# A nanobody against a greasy, acidic helical face

A binder at this site on an archaeal zinc ribbon domain-containing protein had to cover hydrophobic side chains while accommodating the carboxylates beside them. Target L149, F152 and V155 shared a helical stretch with E145, E148 and D151, and another helix supplied P108 and F111.

Target sequence: MRVIQVKCPQCNSPIQQKQKDNIFFCPQCNTVHVRNGGIEKLDVEIGDYATSAPGERIYAPFWRIYATFVVRSKSVEGGSIFRLTQWIKGGSDSGNMFIYIPASELDPASFRRMATSLTMNPPKYPTRLNFGNVPRLPAVVSKKEAAELADFVIVTIEGEQPGVLQRLDYSLTVNDAKLVYLPFVKTAQGLAPAL

Starting nanobody: QVQLVESVGGLVQPGDSLRLSCAASGPTDKIKSMAWFRQVPGKEREFVSHILLSFLPDYADSVEGRFTISRDSAKRTVYLQMNTLAPEDTAAYYCAATSRFILKIEDPSNYASWGQGTLVTVSS

Folding the sequences together gives this model.
């Protein structure tokens, strides 16, 4: 992975950035910035590690999408609609949900598994103000791309067959998106959550 | 109506590289996926590569590591960079697109728009 040096827009301290990473973290002033047509300060959330998590620590970036889900037709096949109706309490046709979009470079199967797992079982974790000495994976998915991928995650959760999805009439309104760094560890089998 | 036009293919030697492009016109902002398929005369179309939006590329096993799919930020053009070409890669290459999110990317019936095809010949 190539590394380039940039200067923090707030304090002018040198920052090493991976070439693919959209995120600039300044360790001197603990500010986070994003390249998006210019350089903007970004408020991110950083999860804290469990004290007993073994392995080499690395932060993985996610866009946590806050969205309103509205079901317009409940005529569905199989277990797919069952998953979505668990978020619609009291027979309501609408509800709010968090959708987790991996922001690091992943193969498509890993992307789908991680997005589905975190969205269906949202993690709970304490937060911290900085990354400490823990490295982080590059964030390669933009906020706009993550918002577009929110519907793809719904499609993935609800099923594998196009005909099934054509019968699920819903809408999804993206209300907010926040970049979060979740605690992970490197294992012999790959990256694993350390939540 | 999305319309797709592939670049001119070519005749190359084994080990050579070739880059194909596919230009999309019409309501291109609605395209969710673009893909490349290939066909040898007398055989069924074979999946080559797929890309969701402008990222999340996927490849057939026979081309993984040698071919690279990409799509520009305007989502008007998809590219197929073909490296280390072999005679087995000789085929008509077709660009395909869909405006729906799909899971079975290898199935040609999931794509609504198709290019006319471009011939790539790798000499033996």
């Amino acid at each position: 992975m190539r590394v380039i040096q940039v200067k923090c827009p707030q304090c002018n301290s040198p920052i090493q950035q991976k070439q693919k990473d959209n995120i600039f973290f300044c360790p001197q002033c603990n500010t986070v910035h994003v390249r998006n047509g210019g350089i903007e300060k970004l408020d991110v959330e950083i999860g804290d590690y469990a004290t007993s998590a073994p392995g080499e620590r690395i932060y993985a970036p996610f866009w946590r999408i806050y969205a309103t889900f509205v079901v317009r037709s409940k005529s569905v096949e199989g277990g797919s609609i069952f998953r979505l109706t668990q978020w619609i309490k009291g027979g309501s046709d609408s509800g709010n949900m968090f959708i987790y979009i991996p922001a690091s470079e992943l193969d498509p199967a890993s992307f789908r598994r991680m997005a589905t797992s975190l969205t269906m079982n949202p993690p709970k974790y304490p937060t911290r103000l900085n990354f400490g000495n823990v490295p982080r994976l590059p964030a390669v998915v933009s906020k706009k791309e993550a918002a577009e991928l929110a519907d793809f995650v719904i499609v993935t959760i609800e099923g594998e067959q196009p005909g099934v999805l054509q019968r699920l009439d819903y809408s999804l309104t993206v209300n907010d998106a926040k970049l979060v760094y979740l605690p992970f560890v490197k294992t012999a089998q790959g990256l694993a959550p350390a939540l | 109506q999305v319309q797709l036009v592939e670049s001119v293919g070519g005749l190359v030697q084994p080990g050579d590289s070739l880059r194909l492009s596919c230009a999309a016109s019409g309501p291109t902002d609605k395209i969710k996926s673009m893909a490349w398929f290939r066909q040898v005369p007398g055989k069924e179309r074979e999946f080559v590569s797929h890309i969701l939006l402008s990222f999340l590329p996927d490849y057939a096993d026979s081309v993984e590591g040698r071919f690279t799919i990409s799509r520009d930020s305007a989502k008007r053009t998809v590219y197929l960079q073909m490296n280390t070409l072999a005679p087995e890669d000789t085929a008509a290459y077709y660009c395909a697109a869909t405006s729906r999110f799909i899971l079975k990317i290898e199935d040609p019936s999931n794509y609504a728009s198709w290019g006319q095809g471009t011939l790539v010949t790798v000499s033996s």

Numbering ran sequentially along each chain, not by an antibody scheme. The binder's CDR2 loop lay against target P108, F111, V141, E145, L149 and F152, while CDR3 met D151, F152 and V155. Structures and outcomes alike were computed, and nothing was measured in a laboratory.

## The CDR2 leucines

Round 1 changed L to F at position 52, which was thought to leave the binder far less able to bind. The leucine had rested on target L149 and F152, but the variant had no reliable modelled pose. A rigid ring may have fitted poorly there, and the starting sequence remained the working design.

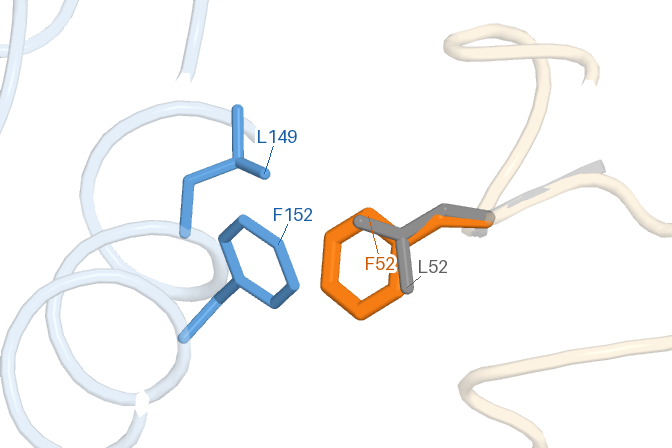
L to F at position 52 beside target L149 and F152, with the old side chain gray, the new one orange and target residues blue. In every panel, a dashed line is a polar contact in that particular model; the text counts only contacts that most of the models share.

Round 2 combined L to F at position 53, L to I at position 56 and P to K at position 57. Predicted binding fell steeply, and the edits were dropped. Binder L53 had covered target L149, L56 had covered F111, and P57 had grazed P108. No dependable pose emerged, and no single edit could be blamed.

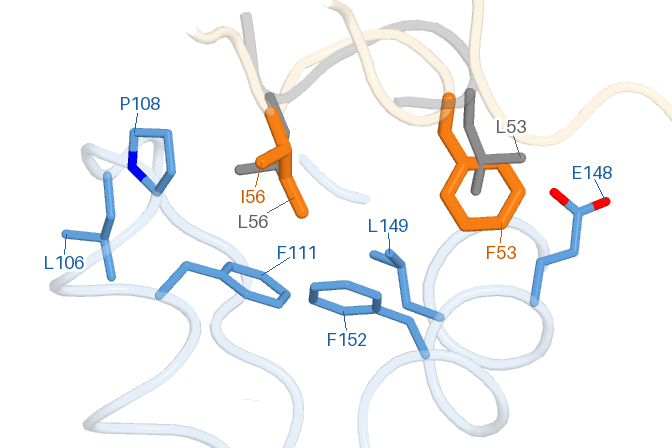
L to F at position 53 and L to I at position 56, with target P108, F111, L149 and F152.

## CDR3 and the acidic helix

Round 3 introduced F to W at position 101, and binding was predicted to improve. Tryptophan kept phenylalanine's contacts with target D151 and F152, reached E148 and V155, and hydrogen-bonded to D151. An indole plausibly suited this mixed surface by offering both a broad face and an NH donor. Binder L103 gained target F152, while L52 lost L149 and framework K75 lost its salt bridge to E148. The variant became the working design.

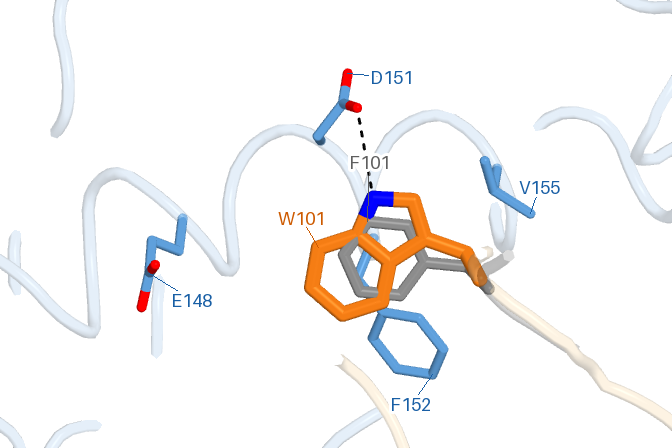
F to W at position 101, with target E148, D151, F152 and V155.

Round 4 gave the binder L to N at position 53, W to F at position 101 and L to V at position 103, and it was judged likely to bind much worse. All three edits shrank or polarized side chains that had covered target L149, F152 or V155. The complex could not be modelled with confidence, and the set was discarded.

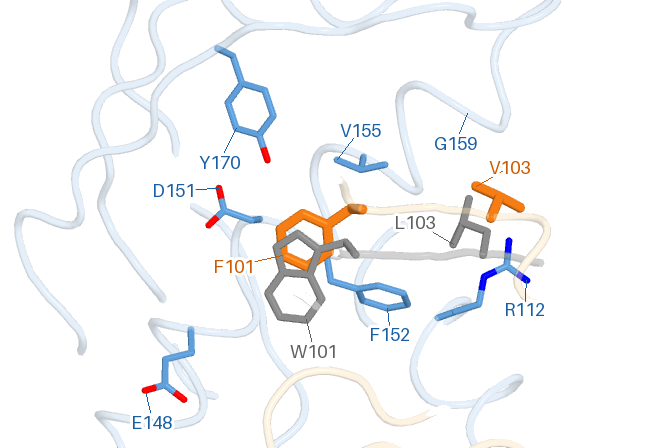
W to F at position 101 and L to V at position 103, with target D151, F152 and V155.

## Along the helix from E145 to Q161

Round 5 paired F to V at position 55 with R to K at position 100, which was thought to leave the binder better able to bind. Valine only brushed target V141, E145 and L149, where phenylalanine had packed, and neither residue at 100 made a lasting contact. Binder L52 regained target L149 and L53 gained E148, though L103 lost V155. CDR2 may have settled more comfortably, but neither edit was tested alone. Both were carried forward.

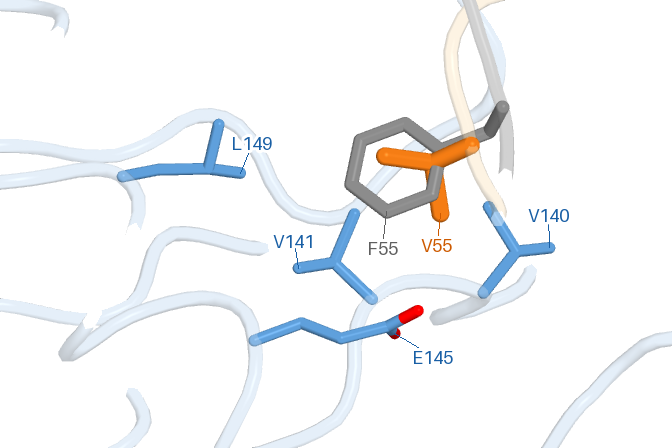
F to V at position 55, with target V140, V141, E145 and L149.

For round 6, W to F at position 101, the computed call was that binding went down. Phenylalanine held target D151 and F152 but gave up E148 and V155. This mirrored round 3 and suggested that the larger ring's reach mattered. Tryptophan stayed.

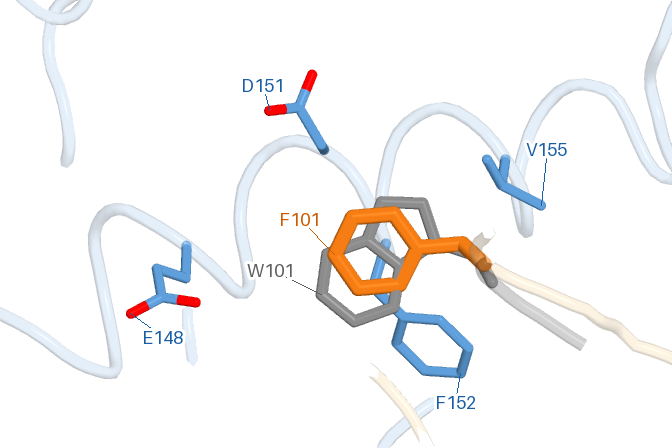
W to F at position 101, with target E148, D151, F152 and V155.

With L to M at position 53 and D to N at position 58 in round 7, binding was predicted to weaken sharply. Methionine kept target E148 and L149 and added E145, while asparagine still lay on P108. Contacts also grew elsewhere, including a hydrogen bond from binder S54 to target E145. They did not explain the loss, and neither edit was kept.

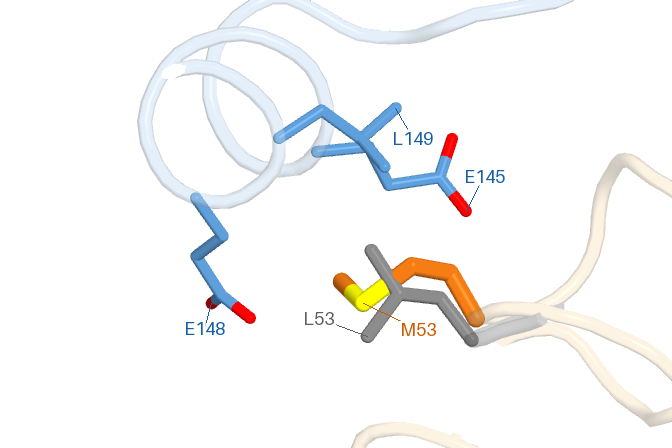
L to M at position 53, with target E145, E148 and L149.

Given K to N at position 104 in round 8, the binder was expected to bind about as well as before. Lysine had only skimmed target Q161 and asparagine found no steady partner, suggesting a peripheral position. Although binder L103 regained target V155, the working design was unchanged.

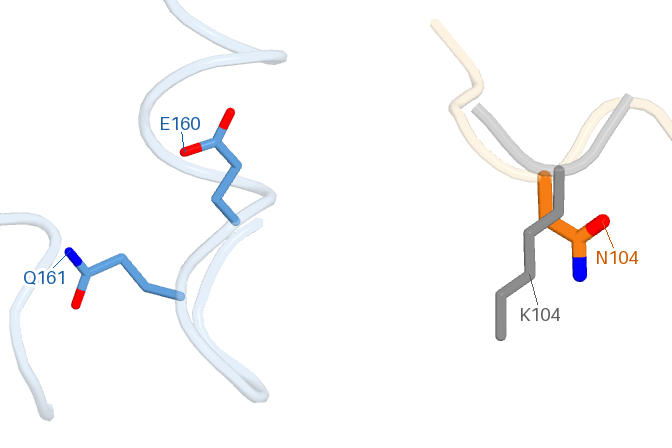
K to N at position 104, with target E160 and Q161.

## The patch at target L149 and F152

Round 9 combined L to V at position 52 with D to V at position 58, and was thought to leave the binder less able to bind. V52 lost target F152 and scarcely reached L149, while V58 still met P108. Binder L103 also lost F152. Valine was perhaps too short at 52, though the paired edit left this uncertain. Both were set aside.

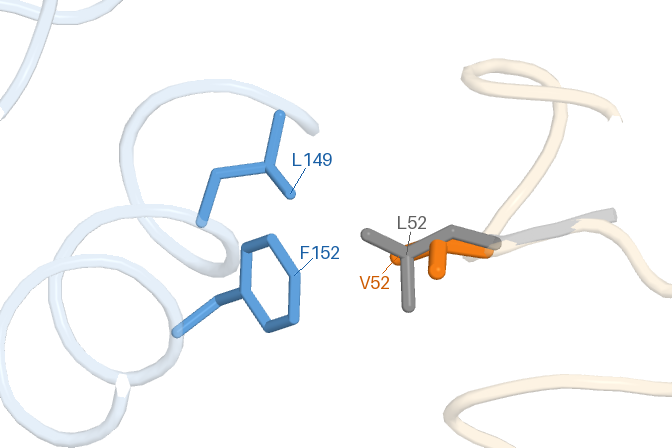
L to V at position 52, with target L149 and F152.

The prediction for round 10, L to H at position 52, was a large drop in binding. Histidine kept target F152 but lost L149, which binder W101 now touched. A polar ring probably made a poor substitute for leucine on this greasy patch, and it was rejected.

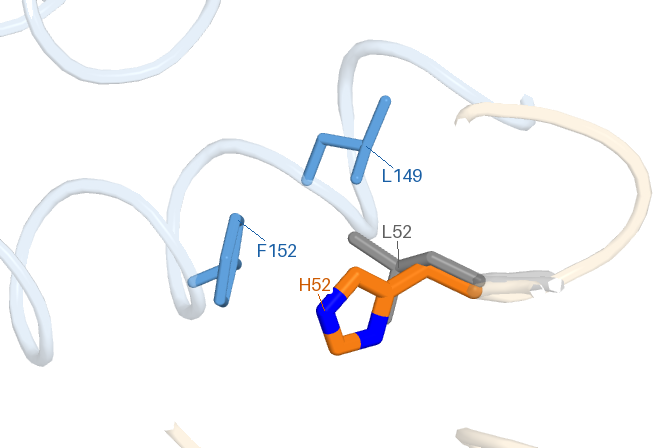
L to H at position 52, with target L149 and F152.

When round 11 introduced L to R at position 52, modelled binding weakened, though less than with histidine. Arginine retained target L149 and F152, presumably through its flexible hydrocarbon stem, but may have paid for bringing a charge there. Taken together, the variants suggested that this position needed aliphatic reach and tolerated rings worst. Leucine remained.

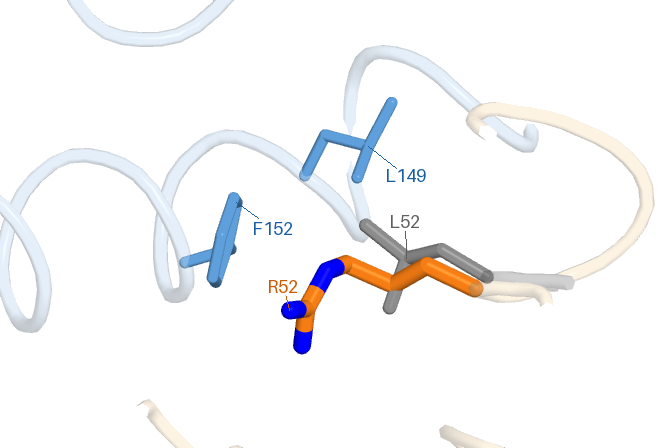
L to R at position 52, with target L149 and F152.

## The flanks of both loops

Round 12 gave the binder D to H at position 58, L to A at position 103 and K to E at position 104, and it was judged likely to bind far worse. Binder D58 had met target P108, L103 had covered F152 and E160, and K104 had grazed Q161. No trustworthy pose remained. Lost packing or a new carboxylate near target E160 could have contributed, and all three edits were abandoned.

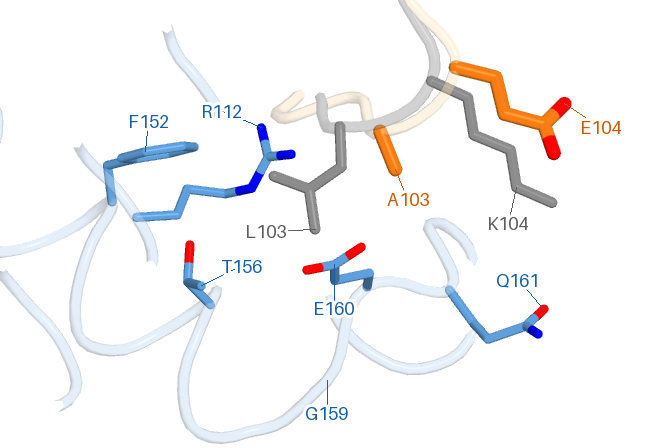
L to A at position 103 and K to E at position 104, with target F152, E160 and Q161.

Round 13 brought P to T at position 57, I to V at position 102 and I to P at position 105, which together were thought to improve binding. Positions 57 and 102 still only brushed target P108 and F152, respectively, and 105 still had no steady partner. Binder V55 gained packing against target E145, while L52 lost L149. These contacts explained little, although moving a proline between the loops might have altered their shapes. All three edits entered the working design.

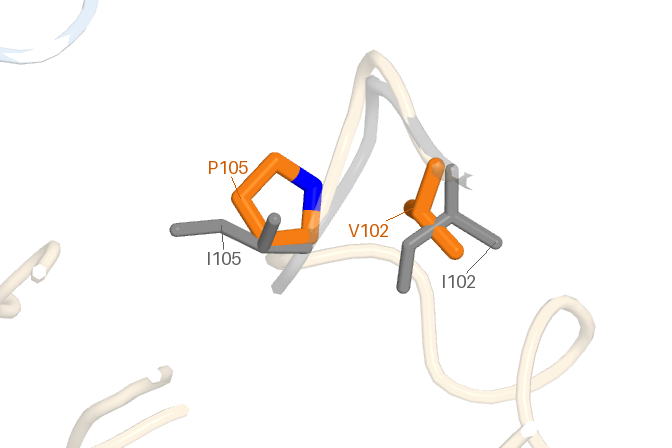
I to V at position 102 and I to P at position 105, with no target residue close enough to be drawn.

## CDR2 from target P108 to E145

For round 14, L to N at position 56, the computed call was a steep decline in binding. Leucine had spanned target P108 and F111, whereas asparagine kept only F111, and neighbouring binder V55 lost E145 and L149. An amide apparently suited these nonpolar rings poorly, so leucine was retained.

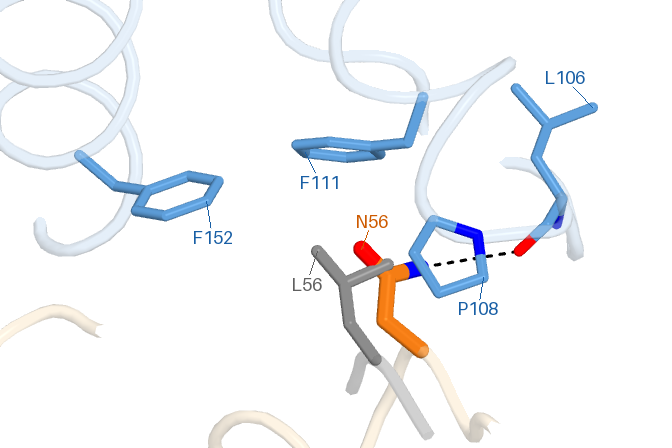
L to N at position 56, with target L106, P108, F111 and F152.

With V to T at position 55 in round 15, binding was predicted to weaken. Threonine kept target E145 but lost L149. Because the two side chains were so alike in shape, trading a methyl for a hydroxyl was the likely cost. The edit was not adopted.

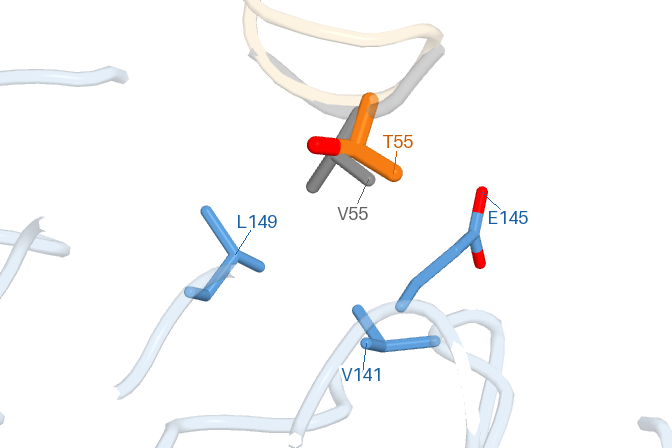
V to T at position 55, with target V141, E145 and L149.

## The whole interface

The best design came from round 13, with V55, T57, K100, W101, V102 and P105 as its changes. Its predicted binding was far better than the start's, and its interface was modelled with moderate confidence.

Final nanobody: QVQLVESVGGLVQPGDSLRLSCAASGPTDKIKSMAWFRQVPGKEREFVSHILLSVLTDYADSVEGRFTISRDSAKRTVYLQMNTLAPEDTAAYYCAATSKWVLKPEDPSNYASWGQGTLVTVSS

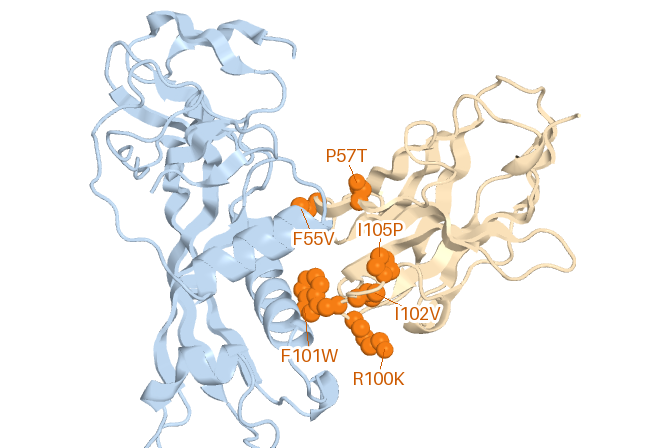
The whole final complex, with the target pale blue, the binder pale orange and side chains that differ from the start as orange spheres.

The predictions favored tryptophan at binder position 101, spanning target E148, D151, F152 and V155 and able to hydrogen-bond to D151. They also favored aliphatic side chains in CDR2: L52 on target F152, V55 on E145 and L149, and L56 on P108 and F111. Binder L53, D58 and L103, on target L149, P108 and F152 respectively, seemed worth keeping, though they were only ever edited in combination. The changes to avoid were rings or arginine at 52, a polar side chain at 55 or 56, and a smaller ring at 101. Despite its acidic residues, this site appeared to want mainly well-fitted hydrocarbon, with a hydrogen-bond donor for target D151.